Recognizing this site on Lipocalin-5 1, a protein from hard ticks (Ixodidae), posed a problem of mixed chemistry. Its β-strands and adjoining loops presented greasy side chains, charges of both signs and exposed backbone, so a helical minibinder had to cover nonpolar surface without stranding the polar groups beside it. All structures and outcomes here were computed, with each verdict coming from a predicted complex and none from an assay.

Target sequence: MFSKFPFAVAITDSDNDTIFECVTAKRAWFNMDTKRGEYIWLLRGHDGKPQKTIAFYVAEGKSPDTFLYMEGSEDAQPEIGTFYYTDYENCGVIDMPYHGGQCALWASEAGKDSLPQRCLEEFSKHCGVGTPKYSKDICSDEEIMYW

Starting binder: DKHMDAFEALADRFRRGEMTADEFLREHMKIFSAAQREYYENNGADDSNPEGYFLAQVLRRLADLINIMNDLSPAEQAQAVLEFIDFVLELAAQ

Predicted structure:
């Protein structure tokens, strides 16, 4: 999964009270031998201006549909995330217990403007009703594409 | 390469006072994203080569810069950008 998504943008999630929009994640590195890596999230305000970054260190979970993540440091206490669905090209539906649980639809650069219907169906199936986090009216392609 | 040429030109403009720290950050992100996109198209996920390592280190330092920028005065922001520029150039020279 992680080897296929060097970039992702949050399309919708189950969290209804965030002050951040246009959240993107970039893969800083991934080691194919150890299956460990680092993703850095860029959290933007409602004006699209970068506000905060969060580093997430990732590793293999106990099963193929799970992964471990550590916020801020590889030595942090691991938590377990779940991949509910991915087509390995356009999207992934990912549940992380971060901040009390976050079930989100993430899209690749190619998928963000051309999202397959299956991605939306799987998000609804696993996460329920979502709050939109990405819109071309709110998130300029310039700001999303260039971080 | 062409991405480093663009970065150096941007850095020179900032040093001449031609832009704010926020403007530098936005322009740098454009240059850096183009370099990352090209790298991943050619190399996939593996960061074992020098270019992959370079891009990972620059991204990490950029993330640190973003996290402090909003808490800094304009003068402090400019100093932080200058330190980021020096970091990138020193890393590229290795």
């Amino acid at each position: 999964m992680f080897s296929k998504f060097p970039f992702a943008v949050a399309i919708t999630d189950s969290d209804n009270d965030t002050i951040f929009e246009c959240v993107t994640a970039k893969r800083a590195w991934f080691n194919m031998d150890t299956k460990r890596g680092e993703y850095i999230w860029l959290l933007r305000g409602h004006d699209g201006k970068p506000q905060k970054t969060i580093a997430f260190y990732v590793a293999e979970g106990k099963s193929p549909d799970t992964f471990l993540y550590m916020e801020g440091s590889e030595d942090a206490q691991p938590e377990i995330g779940t991949f509910y669905y991915t087509d390995y090209e356009n999207c992934g539906v990912i549940d992380m217990p971060y901040h009390g649980g976050q079930c989100a639809l993430w899209a690749s650069e190619a998928g963000k403007d051309s999202l397959p219907q299956r991605c939306l169906e799987e998000f609804s199936k696993h996460c329920g009703v979502g709050t939109p986090k990405y819109s071309k009216d709110i998130c300029s392609d310039e700001e999303i594409m260039y971080w | 390469d062409k991405h480093m040429d663009a970065f150096e030109a941007l850095a020179d403009r900032f040093r001449r006072g031609e832009m704010t720290a926020d403007e530098f950050l936005r322009e740098h992100m454009k240059i850096f994203s183009a370099a990352q996109r090209e790298y991943y198209e050619n190399n996939g996920a593996d960061d074992s080569n020098p270019e992959g390592y370079f891009l990972a280190q620059v991204l990490r330092r950029l993330a640190d810069l973003i996290n402090i920028m909003n808490d800094l005065s304009p003068a402090e922001q400019a100093q932080a950008v200058l330190e980021f520029i020096d970091f990138v150039l020193e890393l590229a020279a290795q």

The binder met the site with its second and third helices and the loop between them. Each trial was built on the current lead, initially the starting binder, and compared with it.

## Trial 1: M29K, R37K, N70H

In the binder's second helix, M29 rested on the target's Y146 and W147, and R37 formed a salt bridge with target E109. In the third helix, N70 hydrogen-bonded to target Q51. Together, M29K, R37K and N70H left the predicted stability of the complex about unchanged, and none was kept.

K29 lay on the same aromatic rings, K37 preserved the salt bridge, and H70 packed against target P50 and Q51 while bonding to the P50 backbone. The new side chains apparently did much the same work as the old.

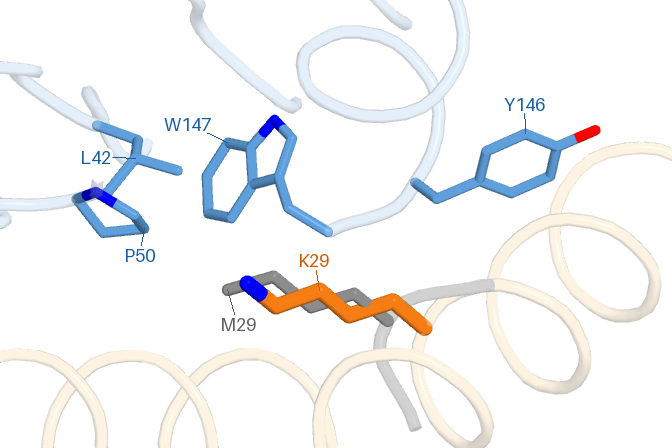
The M29K site is shown with the old side chain in gray, the new one in orange, and target L42, P50, Y146 and W147 in blue. These views use one predicted model apiece and draw its polar contacts as dashes; the text counts only contacts that most of the models share.

## Trial 2: M29K, Y40R

M29K again replaced the methionine lying on target Y146 and W147. Y40R, farther along the second helix, replaced a ring that touched target P6 and hydrogen-bonded to the R27 backbone. With these edits, the modelled interaction was reinforced, and both entered the current lead.

K29 kept its aromatic neighbors and added a hydrogen bond to target Q51. R40 retained the backbone bond, despite approaching the like charge of R27. Lysine may have suited its place by offering a nonpolar stem with a polar tip, but M29K had also appeared in the neutral first trial, and neither edit could be credited alone.

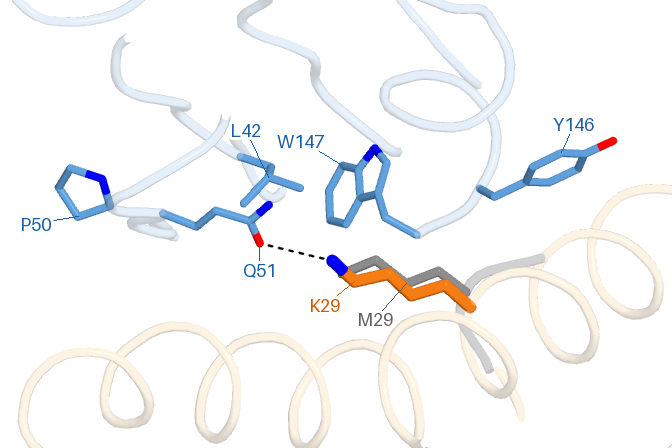
M29K is shown among target L42, P50, Q51, Y146 and W147.

## Trial 3: S33Y, R37Y, G44D

Binder S33 touched target Y146 and hydrogen-bonded to K26 and the backbone of M145 and W147. R37 paired with target E109, while the loop residue G44 only grazed target R27. Predicted binding after S33Y, R37Y and G44D deteriorated, and the edits were dropped.

Y33 reached E109 and packed on M145 and Y146, but lost the serine's bonds. Neither Y37 nor D44 found a lasting partner. Giving up a compact polar network and a salt bridge probably cost more than the added ring returned.

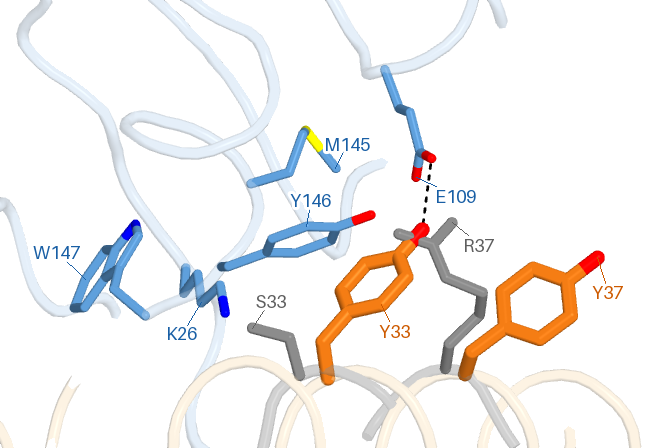
S33Y and R37Y are shown with target K26, E109, M145, Y146 and W147.

## Trial 4: A45D, A56R

A45D replaced a loop alanine resting on target S3, and A56R a third-helix alanine resting on target W29. The variant was predicted to bind less strongly than the current lead and was set aside.

D45 formed a salt bridge with target R27, and R56 still touched W29, but binder D47 lost a hydrogen bond to the backbone of target F30. The larger side chains may have shifted the loop, a cost that the new ion pair did not appear to repay.

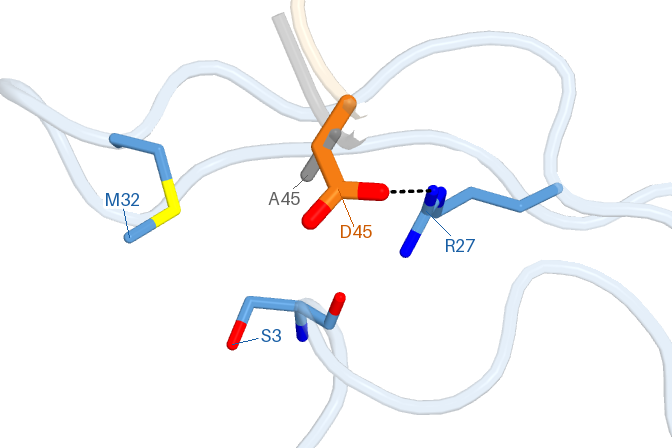
A45D is shown beside target S3, R27 and M32.

## Trial 5: K29W, A45Y

Binder K29 bonded to target Q51 and lay against Y146 and W147, while A45 touched target S3. The aromatic substitutions K29W and A45Y destabilized the modelled complex and were not retained.

The new tryptophan packed on target K26, L42 and W147, and Y45 on P6 and R27. However, the Q51 bond vanished, binder L59 left W147, and binder S33 lost its bond to the M145 backbone. The rings seemed to gain surface at their neighbors' expense.

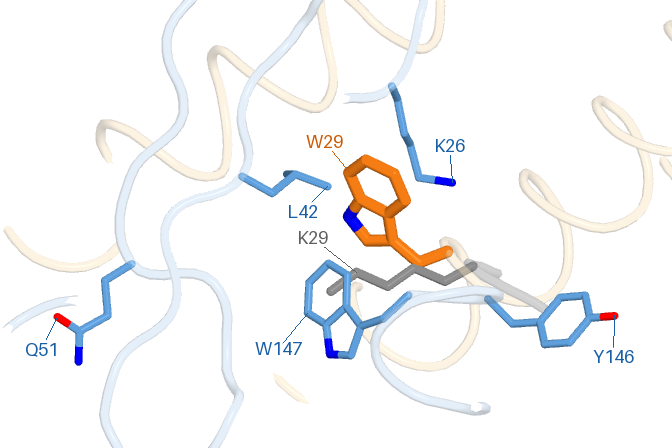
K29W is shown with target K26, L42, Q51, Y146 and W147.

## Trial 6: A45D, A56W, N67T

A45D and A56W changed the alanines touching target S3 and W29. N67T changed a third-helix asparagine that packed on target T53 and hydrogen-bonded to both its side chain and its backbone. These edits severely undermined the predicted interaction and were discarded.

The binder could not be placed reliably, so no new contacts could be read. Threonine is shorter than asparagine and lacks its amide, so it may have failed to engage T53, although crowding by tryptophan or a disturbed loop could also have contributed.

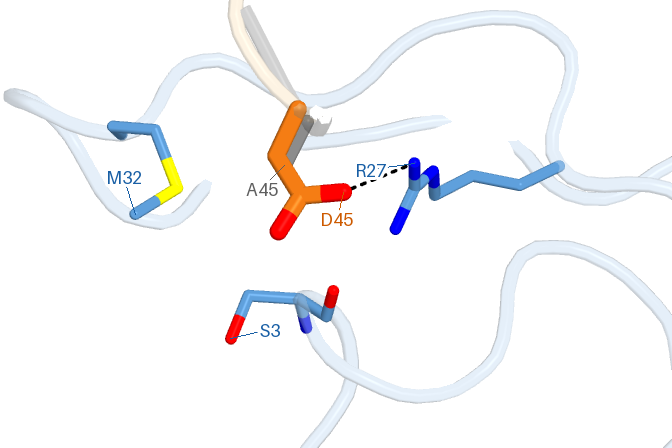
The A45D site is shown with target S3, R27 and M32.

## Trial 7: A63N, N67T

Binder A63 sat against target I40 and T53, with its backbone hydrogen-bonded to T53, a helical turn from where N67 held the same residue. After A63N and N67T, computed binding deteriorated sharply, and the current lead stood.

Again the model settled on no trustworthy arrangement. A larger polar group at 63 plausibly hindered the helix's close approach to the strand. N67T was common to this trial and the previous one, which cast suspicion on it without isolating it.

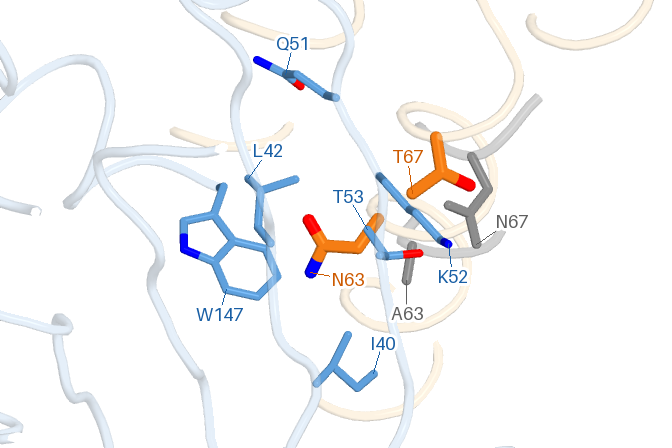
A63N and N67T are overlaid on the earlier design's pose, with target I40, L42, Q51, K52, T53 and W147.

## Trial 8: R40E, A45F, R60Y

Binder R40 bonded to the backbone of target R27, A45 touched target S3, and R60 in the third helix formed a salt bridge with target E38. In the model, the R40E, A45F and R60Y variant seemed to bind less strongly than the current lead, so it went no further.

E40 touched target P6 but lost the backbone bond, and F45 lay on R27. Y60 packed against target A28, E38 and I40 and hydrogen-bonded to W29 and E38, while binder A56 and A63 lost contact with W29 and I40, respectively. Neutral bonds may have been a poor exchange for the salt bridge, and relieving the like-charge encounter at 40 did not rescue the combination.

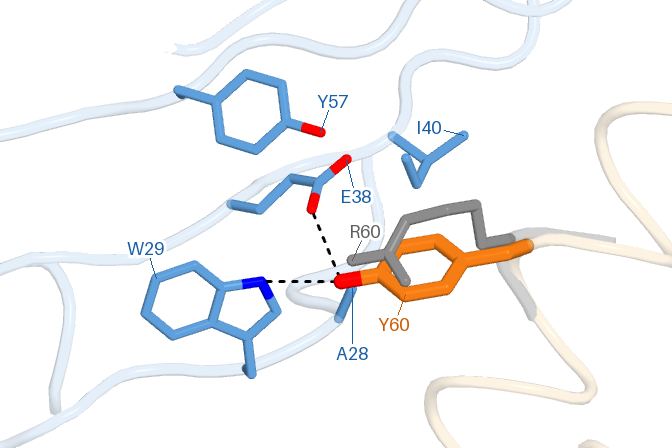
R60Y is shown among target A28, W29, E38, I40 and Y57.

## Trial 9: K30Y, A45E

In the second helix, binder K30 lay against target Y146 and E142, forming a salt bridge with the latter. A45 rested on target S3. K30Y and A45E were predicted to destabilize the complex, and neither was adopted.

Y30 kept Y146 but had only a hydrogen bond to E142, and E45 still touched S3. Binder K29 and D47 gained salt bridges to target E143 and R27, while binder D22 lost its bridge to K49 and the bonds to Q51 and K26 disappeared. These mixed exchanges offered no clear explanation.

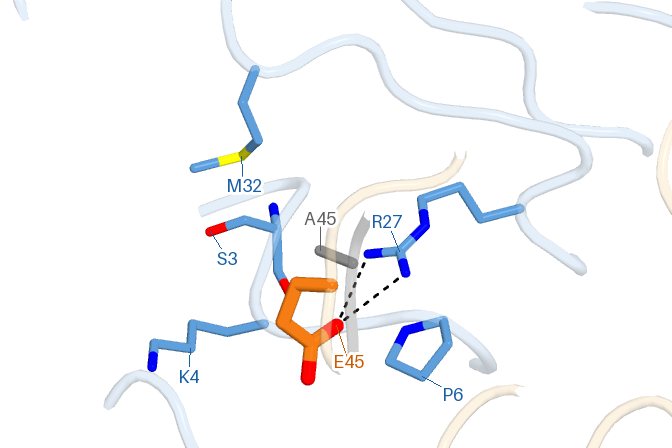
A45E is shown with target S3, K4, P6, R27 and M32.

## Trial 10: D22L, R60E

Binder D22, in the second helix, paired with target K49, and R60 with target E38. With D22L and R60E, the computed interaction was drastically undermined, and both were rejected.

No dependable binding geometry emerged. Leucine removed the charge facing K49, while glutamate would have set one acid against another at E38. That reversal was a plausible cause, though it was never tested alone.

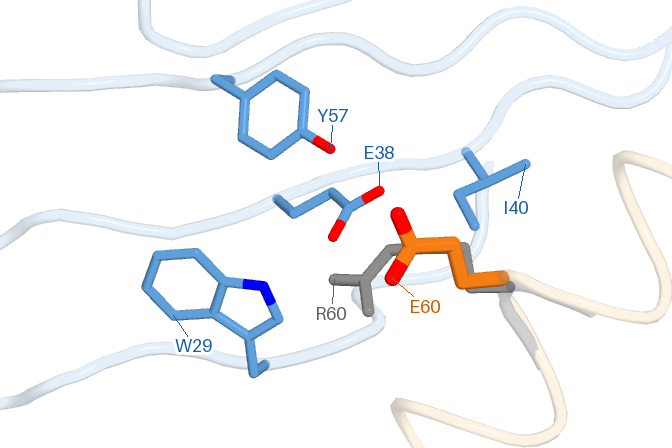
R60E is overlaid on the earlier design's pose, with target W29, E38, I40 and Y57.

## Trial 11: Y39H, N49D

Neither binder Y39, in the second helix, nor N49, in the loop, touched the target consistently. Predicted binding after Y39H and N49D improved, and both were carried forward.

The new residues also stayed clear of the target. Nearby, however, binder D46 settled against target M32, and D47 gained a backbone-to-backbone hydrogen bond with target F30. The edits may have acted indirectly, favoring a loop shape that matched the strand edge.

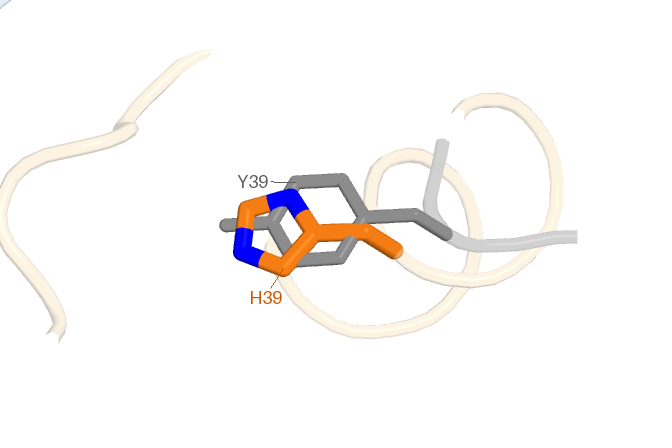
Y39H is shown with no target residue near enough to draw.

## Trial 12: D22Q, D47W

Binder D22 paired with target K49. In the loop, D47 packed on target W29 and held the F30 backbone through both its own backbone and its side chain. The D22Q and D47W variant was expected to bind less strongly than the current lead and was abandoned.

Q22 had no persistent partner. W47 preserved the packing and the backbone pairing but lost the side-chain bond, probably because an indole cannot replace a carboxylate as a hydrogen-bond acceptor. Either loss could have mattered.

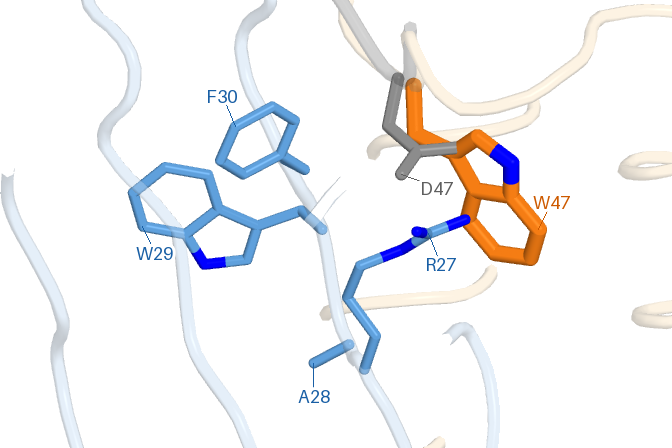
D47W is shown beside target R27, A28, W29 and F30.

## Trial 13: F32Q, E41R, N70H

In the second helix, binder F32 only brushed target K26 and W147, and E41 had no regular contact. N70 rested on target P50. F32Q, E41R and N70H stabilized the predicted complex, and all joined the current lead.

Q32 and H70 merely skimmed target K26 and Q51, respectively, and R41 made no lasting contact. Elsewhere, binder L62 and I66 closed onto target W147, and D46 bonded to the M32 backbone. Removing the phenyl ring may have let the third helix approach W147, though the edits were not separated. The gain came despite the loss of binder D22's salt bridge, suggesting that this pair was dispensable.

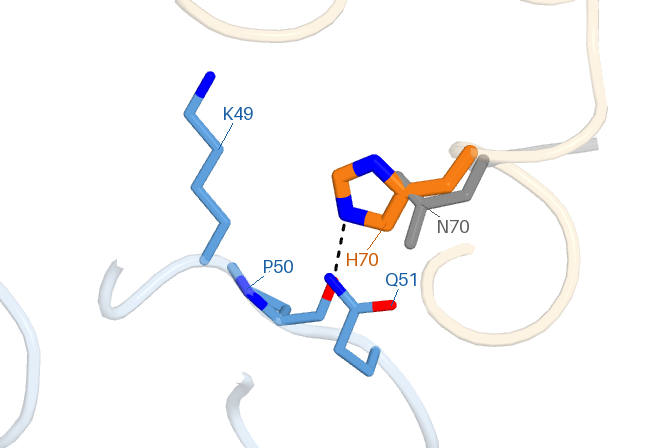
N70H is shown near target K49, P50 and Q51.

## Trial 14: F54L, N67Q

Both edits lay in the third helix, where binder F54 had no sustained target contact and N67 held the side chain and backbone of target T53. Through F54L and N67Q, the modelled interaction was greatly undermined, and the current lead was retained.

Q67 still made both kinds of bond to T53 and now packed on target K52. Binder L62 lost W147, K30 lost Y146, and Q36 lost its bond to K26. The longer amide may have displaced the helix, or F54L may have altered the binder's own packing. The contacts alone did not explain so large a change.

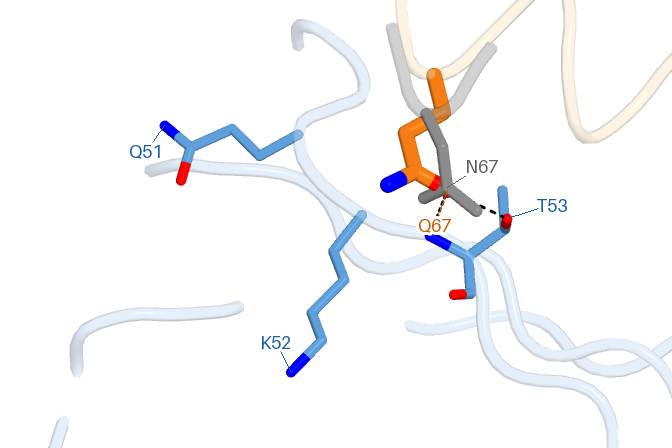
N67Q is shown with target Q51, K52 and T53.

## Trial 15: L25I, Y53Q, Q57K

Binder L25, in the second helix, and Y53 and Q57, in the third, all lacked stable contact with the target. Computed binding after L25I, Y53Q and Q57K improved, and the edits were kept.

None of the replacements engaged the target directly. Binder A63 gained contact with target W147, and K29 left Y146 to bond with the W147 backbone, although this brought it near the like charge of target R44. A subtle repositioning of the helices was possible, but the contacts did not reveal how the edits acted.

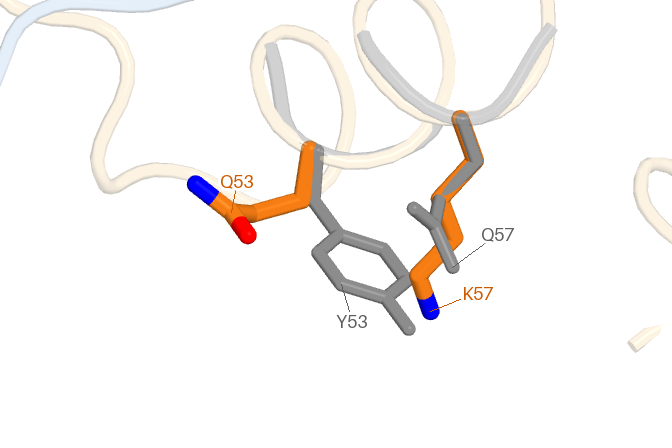
Y53Q and Q57K are shown with no target residue close enough to include.

## The resulting design

The variant from trial 15 was the best overall, with a confidently modelled interface and far better predicted binding than the start. It carried L25I, M29K, F32Q, Y39H, Y40R, E41R, N49D, Y53Q, Q57K and N70H.

Final binder: DKHMDAFEALADRFRRGEMTADEFIREHKKIQSAAQREHRRNNGADDSDPEGQFLAKVLRRLADLINIMHDLSPAEQAQAVLEFIDFVLELAAQ

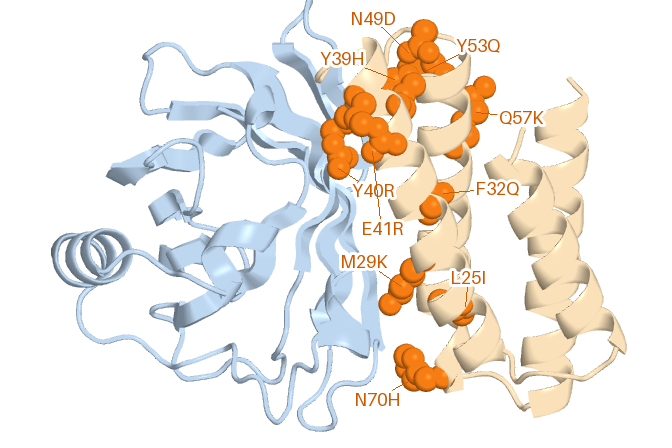
The whole final complex is shown with the target in pale blue, the binder in pale orange, and side chains that differ from the start as orange spheres.

## What the site favored

The predictions favored a third helix lying close against the target's strands. Binder L59, L62, A63 and I66 supplied aliphatic surface around target W147, I40 and L42. Asparagine at 67 held target T53, and every variant with threonine or glutamine there fared far worse, though always alongside other edits.

Around this core, the models favored matched polar groups: binder R60 for target E38, R37 for E109, K29 for E143 and the W147 backbone, and Q36 for K26. Binder K30 and the small S33 lay on target Y146, and R40 was accommodated beside P6 and R27. In the loop, D46 and D47 bonded to the target backbone at M32 and F30. Later gains came from edits with little or no direct contact, apparently by adjusting how these groups were presented.

Because edits came in groups, the cautions remained inferences. The predictions argued against enlarging the binder's alanines at 45, 56 and 63, changing the length of N67, placing an acid opposite target E38, or trading well-paired polar side chains for aromatic bulk.